The target was the adaptor protein ClpS core domain-containing protein from Marinilabiliales.

Target sequence, whose residues carry no prefix: MFGSRDIRTDKEESDVISDLLNRKTLMLINDDFHTFDFVVDALVDVCEHEPDQAEQCAYITHYKGKCDVKKGKMSTIKPMRDRLAEKGLKVNIV

Starting antibody Fv, with heavy (H:) and light (L:) chains each numbered sequentially: VH: QVQLVQSGAEVKKPGASVKVSCKGSGYNFKYSDIHWVRQAPGQRLEWIGEIFLLFATPRYNQKFKGRVTLTVDISASTAYMELSSLRSEDTAVYYCARSTNAGGPLDIWGQGTLVTVSS VL: DVVMTQSPLSLPVTPGEPASISCRSSQSLLASNGNTRLNWYLQKPGQSPQLLIYGVSYRFSGVPDRFSGSGSGTDFTLKISRVEAEDVGVYYCMQSVEVPFTFGQGTKVEIK

All structures, and every judgment that a replacement strengthened, weakened or preserved binding, were computed rather than measured.

## Trial 1: H:A102T

The H:A102T replacement in CDR-H3 was predicted to be neutral for binding, and the starting design remained the baseline. Alanine had rested against H62, while threonine touched both N30 and H62 and hydrogen-bonded to them. The new bonds may only have repaid the cost of taking polar groups out of water.

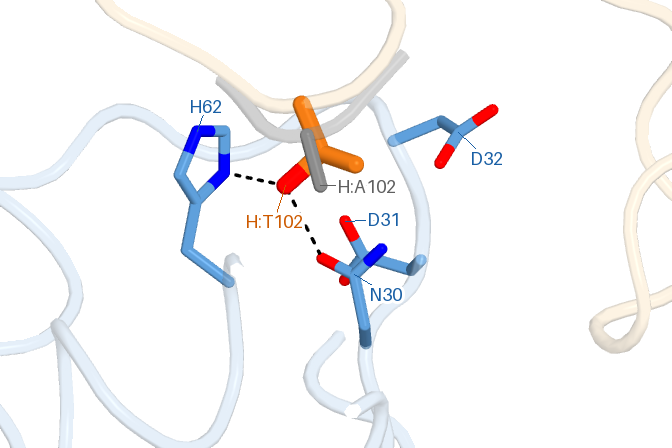
H:A102T beside N30, D31, D32 and H62, with the old side chain in gray, the new one in orange and target residues in blue. In every panel, a dashed line is a polar contact in that particular model; the text counts only contacts that most of the models share.

## Trial 2: H:T57H

The CDR-H2 mutant H:T57H preserved predicted binding and was not carried forward. Threonine had only grazed Y59, whereas histidine hydrogen-bonded to it and leaned against Y63. H:F52 also reached H62, but H:D33 lost its hydrogen bond to Y63, so the gains and the loss may have cancelled.

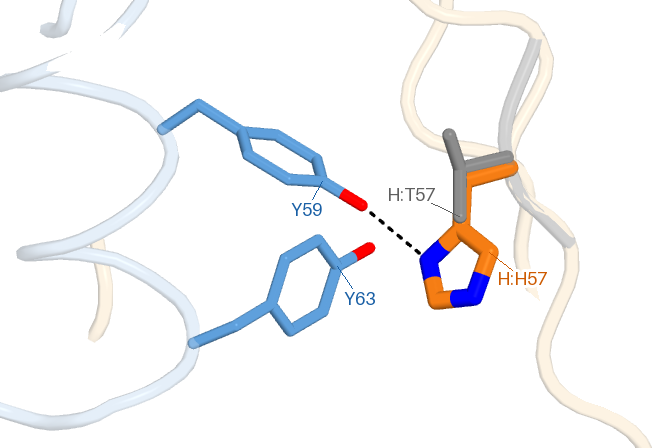
H:T57H with target residues Y59 and Y63.

## Trial 3: L:N35D and L:R37T

What the CDR-L1 pair L:N35D and L:R37T did to predicted binding was reduce it sharply, so the baseline stood. L:D35 gained a salt bridge to K90 and a hydrogen bond to the D32 backbone, but left F33 and brought a negative charge close to D32. L:T37 still touched D32 but could not supply arginine's salt bridge. Together they probably turned attraction to this aspartate into repulsion, which new H:T57 contacts with Y59 and Y63 did not offset.

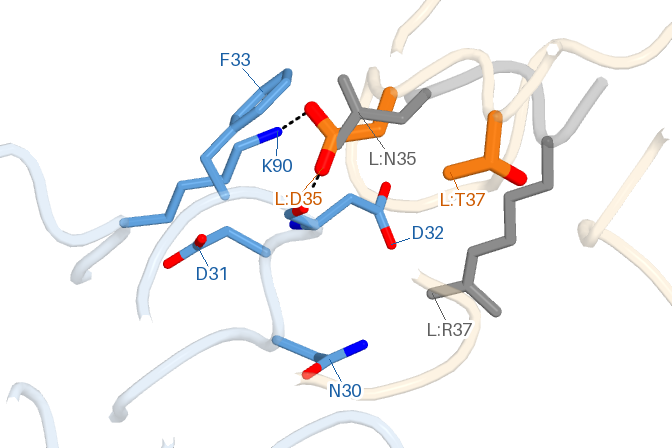
L:N35D and L:R37T near D32, F33 and K90.

## Trial 4: H:N101I and H:A102M

With H:N101I and H:A102M in CDR-H3, the binder was predicted to outbind the baseline, and both were carried forward. Isoleucine kept asparagine's contacts with D32 and F33 and added T35. Methionine extended beyond alanine's contact with H62 to N30 and T61, while L:N35 lost touch with F33. Burying more nonpolar surface plausibly helped, though neither replacement was tested alone.

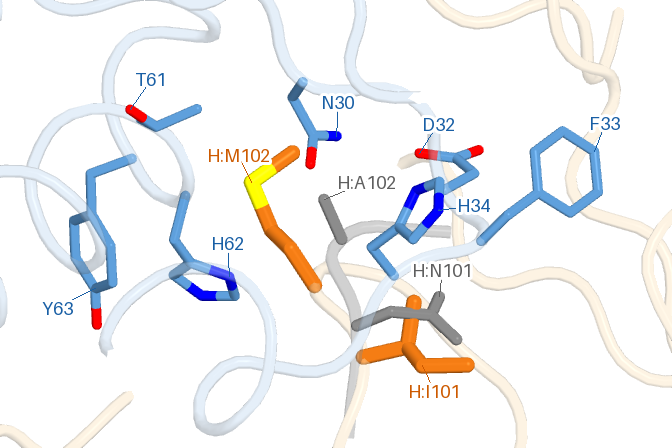
H:N101I and H:A102M among N30, D32, F33, T61 and H62.

## Trial 5: H:T100N and L:N33T

Combining H:T100N in CDR-H3 with L:N33T in CDR-L1 hurt predicted binding, and the pair was dropped. H:N100 kept the main-chain hydrogen bond to F36. L:N33 had hydrogen-bonded to D32 and the N30 backbone, but threonine merely brushed them, and L:N35 lost its bond to the D31 backbone. The contacts pointed to the light chain as the likelier cause, without proving it.

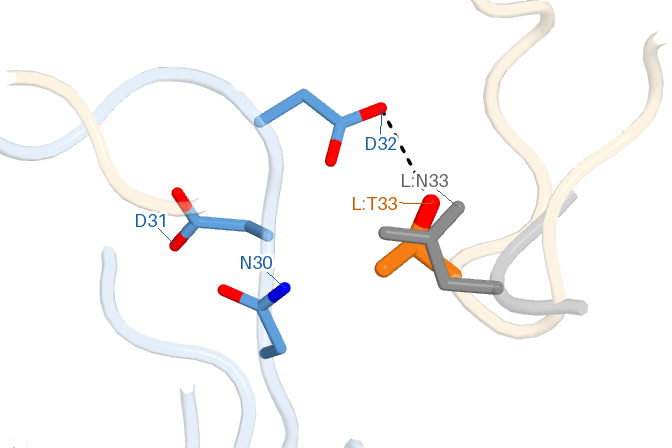
L:N33T beside N30, D31 and D32.

## Trial 6: H:F55L and H:R59F

The CDR-H2 mutant carrying H:F55L and H:R59F had diminished binding in the prediction and was set aside. H:F55 had spanned E55, Q56 and Y59, whereas leucine reached only Y59. H:F59 lay against Y59 and Y63, where arginine had only skimmed Y63. Elsewhere, H:E50 gained Y63 and H:F52 gained H62, but H:Y31 let go of E55 and H:M102 of N30. Better coverage of Y63 apparently did not repay the losses around E55.

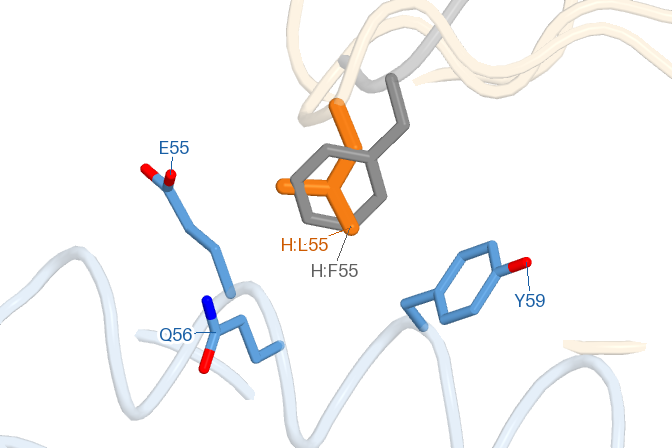
H:F55L with target residues E55, Q56 and Y59.

## Trial 7: H:T100Y and H:M102H

Relative to the baseline, the computed effect of H:T100Y with H:M102H was to reduce binding greatly, and neither was kept. Tyrosine touched T35 but lacked threonine's main-chain hydrogen bond to F36. Histidine stayed on H62 and met Y63, giving up methionine's reach to N30 and T61. Rigid rings may have been too bulky for CDR-H3 to seat properly, although their separate effects were unresolved.

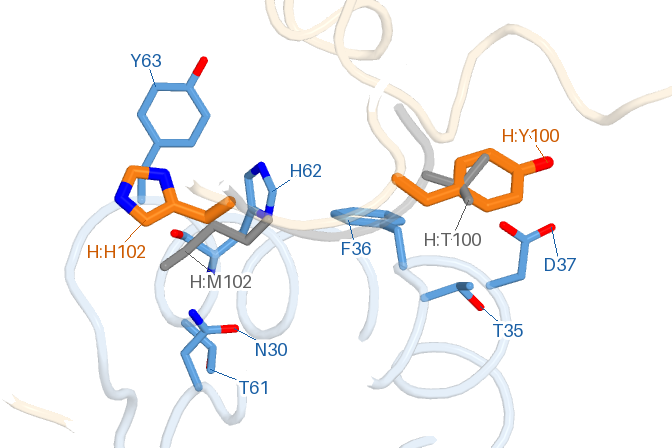
H:T100Y and H:M102H near N30, T35, F36, T61, H62 and Y63.

## Trial 8: H:S32N and H:T57V

With H:S32N in CDR-H1 and H:T57V in CDR-H2, the binder was expected to underperform the baseline, which stayed. Serine had lightly touched F36, while asparagine found no lasting partner. In this baseline H:T57 hydrogen-bonded to Y59; valine, similar in shape but lacking the hydroxyl, kept only the packing. H:K30 also lost a salt bridge to E55, though L:R37 gained packing against D32. Either replacement could have been costly.

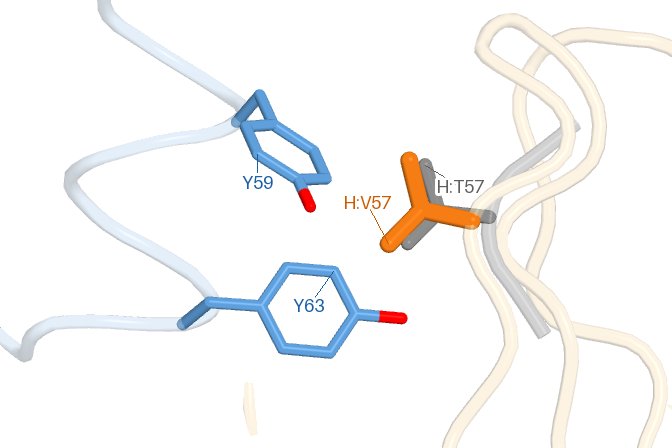
H:T57V beside Y59 and Y63.

## Trial 9: H:T57W

The H:T57W replacement hurt modelled binding and was discarded. Tryptophan lay against Y59, as threonine had, but without the hydrogen bond. Since the tolerated histidine made such a bond and valine did not, a polar partner for Y59 seemed to matter more here than added bulk.

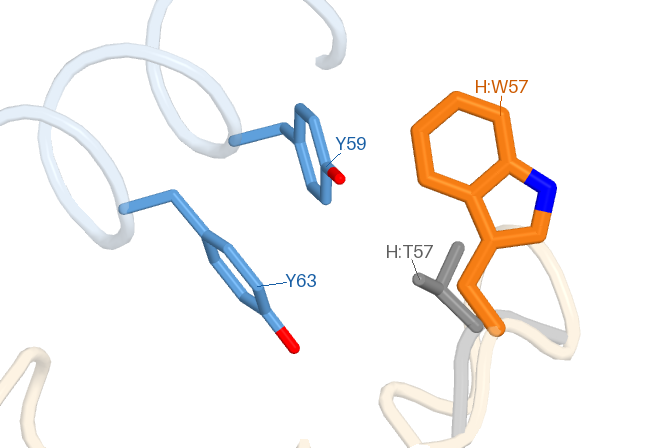
H:T57W with target residues Y59 and Y63.

## Trial 10: L:Y58I

In the CDR-L2 mutant L:Y58I, predicted binding was preserved, and the baseline was unchanged. Tyrosine had rested on F33, while isoleucine made no persistent contact with the target. That aromatic contact therefore appeared dispensable, perhaps because H:I101 also covered F33.

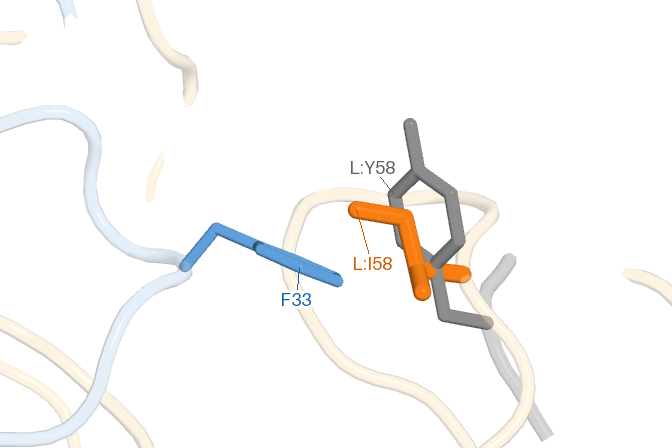
L:Y58I beside F33.

## Trial 11: H:S32D and H:L54V

What H:S32D and H:L54V did together was reduce computed binding, so both were dropped. Aspartate lost serine's faint contact with F36, and in CDR-H2 the shorter valine scarcely reached E55, against which leucine had packed. The lost packing or an extra negative charge near an acidic surface could each have contributed.

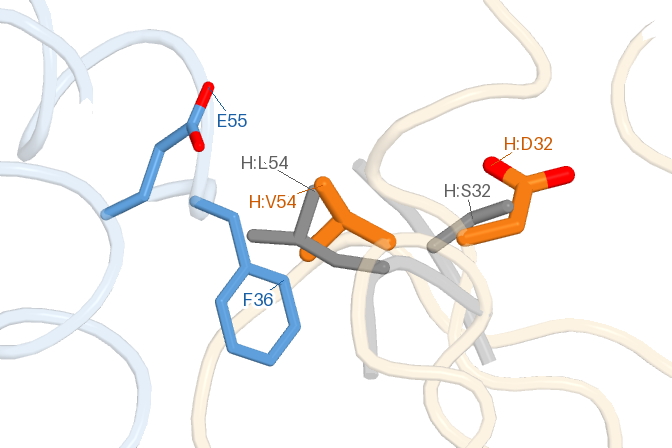
H:S32D and H:L54V with F36 and E55.

## Trial 12: L:N33D and L:R37S

With L:N33D and L:R37S in place, predicted binding fell far below the baseline, and neither was retained. L:D33 hydrogen-bonded to N30 but no longer to D32, and serine could not replace arginine's salt bridge to D32. Nearby contacts rearranged, with new CDR-H3 backbone bonds to D31 and H62, but did not compensate. As in trial 3, removing a positive charge while adding a negative one near D32 was the likely problem.

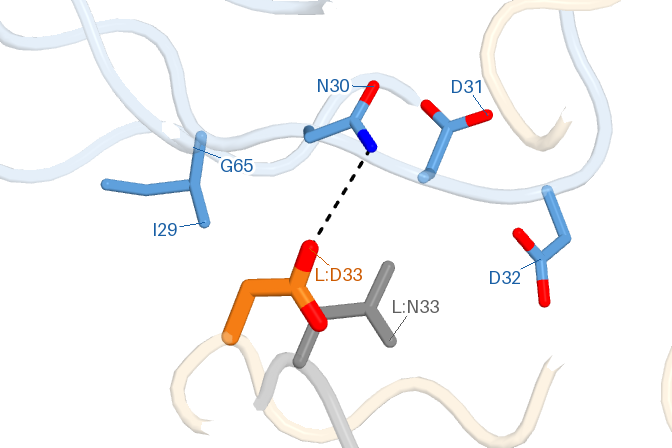
L:N33D among I29, N30, D31, D32 and G65.

## Trial 13: H:S32L

The H:S32L replacement was computed to hurt binding and was not kept. Leucine made no stable target contact where serine had grazed F36, and L:R37 gained packing against D32. These small shifts did not explain the result. Every larger residue tried here came with a predicted loss, so serine may have suited the shape of CDR-H1 itself.

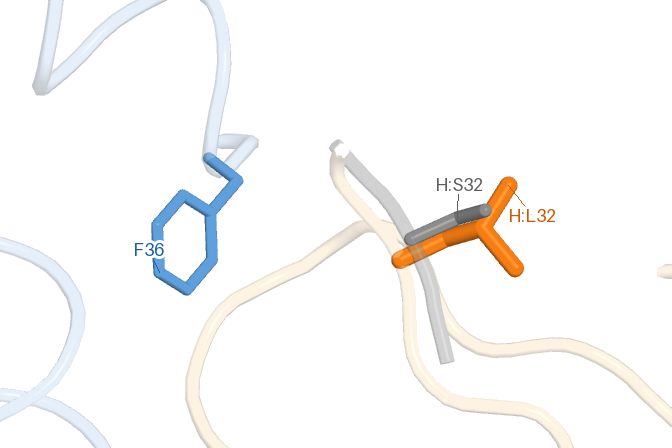
H:S32L with target residue F36.

## Trial 14: H:F55Y and L:N33H

The mutant carrying H:F55Y and L:N33H showed enhanced predicted binding and became the baseline. Tyrosine stayed against Q56 and Y59, trading contact with E55 for a hydrogen bond to the Q56 backbone. Histidine gave up asparagine's bond to the N30 backbone but kept the one to D32, and its ring settled against N30, D32 and G65.

Elsewhere, L:N35 switched its bond from the D31 backbone to that of N30, H:K30 lost its salt bridge to E55, and H:T57 stopped packing against Y59. This trial alone could not divide the credit.

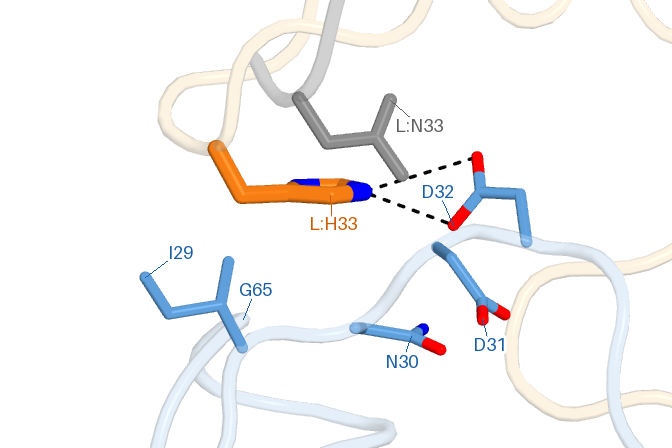
L:N33H among I29, N30, D31, D32 and G65.

## Trial 15: H:T100I

What H:T100I did to predicted binding was essentially nothing, so threonine stayed. Isoleucine retained the main-chain hydrogen bond to F36 and added contact with T35, while H:M102 slipped away from N30. Both side chains branch close to the backbone, suggesting that shape mattered more than threonine's hydroxyl.

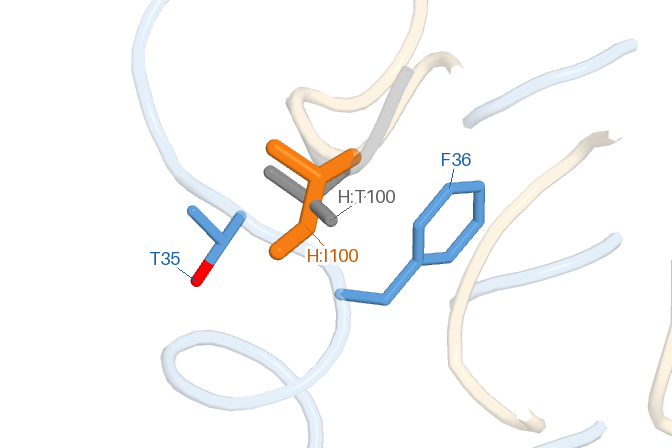
H:T100I beside T35 and F36.

## Trial 16: H:S99M

With H:S99M in CDR-H3, the modelled binder outbound the baseline and took its place. Serine had made no consistent target contact, and methionine only brushed F36 and H62. H:E50 gained a hydrogen bond and packing with Y63, while H:M102 lost packing with N30, L:H33 lost packing with D32, and L:N35 lost its bond to the N30 backbone. Direct contacts hardly explained the gain; methionine may have filled space within the antibody and repositioned its neighbours.

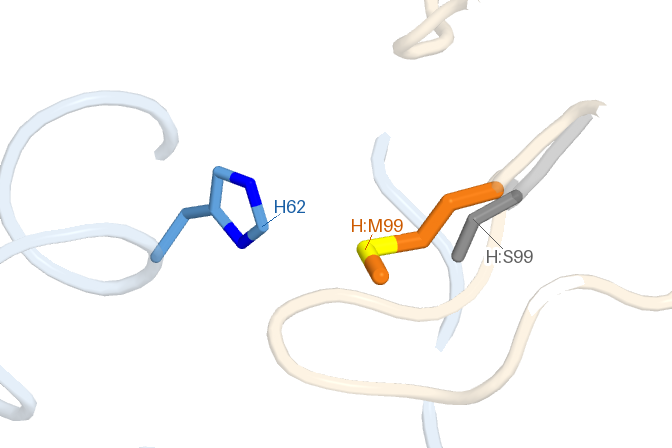
H:S99M with target residue H62.

## Trial 17: H:Y55F

The H:Y55F reversion was neutral for predicted binding, and tyrosine was retained. Phenylalanine lost the hydrogen bond to the Q56 backbone but kept Q56 and Y59 in contact and regained E55, while H:N28 lost its bond to D37. The hydroxyl thus seemed optional. This pointed to L:N33H as the main contributor in trial 14, although the baseline had since acquired H:S99M.

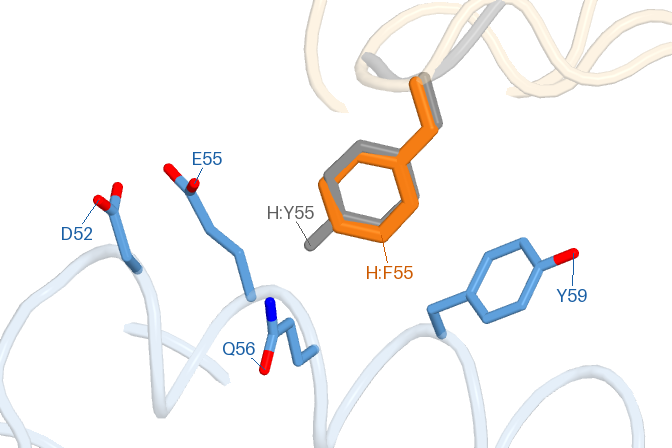
H:Y55F near D52, E55, Q56 and Y59.

## The final design

The best design came from trial 16 and carried H:F55Y, H:S99M, H:N101I, H:A102M and L:N33H. It was predicted to bind far better than the starting antibody, and its interface was modelled with confidence.

Final sequence: VH: QVQLVQSGAEVKKPGASVKVSCKGSGYNFKYSDIHWVRQAPGQRLEWIGEIFLLYATPRYNQKFKGRVTLTVDISASTAYMELSSLRSEDTAVYYCARMTIMGGPLDIWGQGTLVTVSS VL: DVVMTQSPLSLPVTPGEPASISCRSSQSLLASHGNTRLNWYLQKPGQSPQLLIYGVSYRFSGVPDRFSGSGSGTDFTLKISRVEAEDVGVYYCMQSVEVPFTFGQGTKVEIK

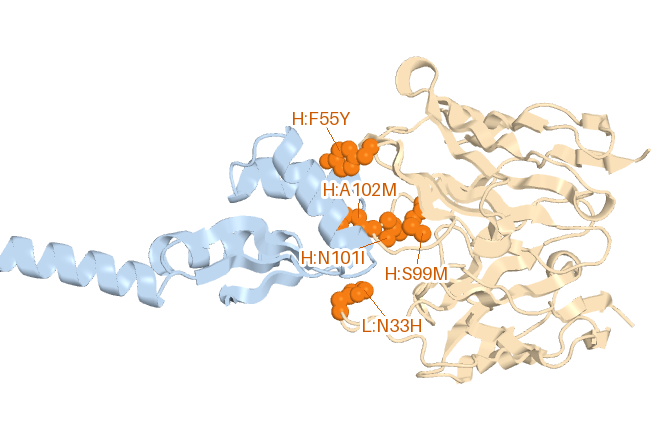
The whole final complex, with the target in pale blue, the binder in pale orange and side chains that differ from the start as orange spheres.

## What this target wanted from a binder

The predictions favored nonpolar side chains in CDR-H3: methionine at H:99, and isoleucine at H:101 together with methionine at H:102. In the final model, H:M102 nestled among T35, F36, V39, A58, T61 and H62, with its backbone bonded to N30 and H34. Threonine or isoleucine served at H:100, where the main chain bonded to F36.

Around D32, they favored positive charge and hydrogen-bond donors, supplied by L:R37 and by histidine, or probably less effectively asparagine, at L:33. Against Q56 and Y59, they favored either phenylalanine or tyrosine at H:55. A side chain capable of hydrogen bonding looked preferable at H:57, although it was not a steady contact in the final model. H:Y31, H:D33, H:E50 and H:F52 also carried the interface, together engaging F36, E55, Y59, H62 and Y63, but were never varied.

The largest predicted losses came from making CDR-L1 more acidic while removing L:R37, and from placing rings at H:100 and H:102 together. The predictions also disfavored enlarging H:S32, putting tryptophan at H:57, and the pairs that shrank H:L54 or H:F55.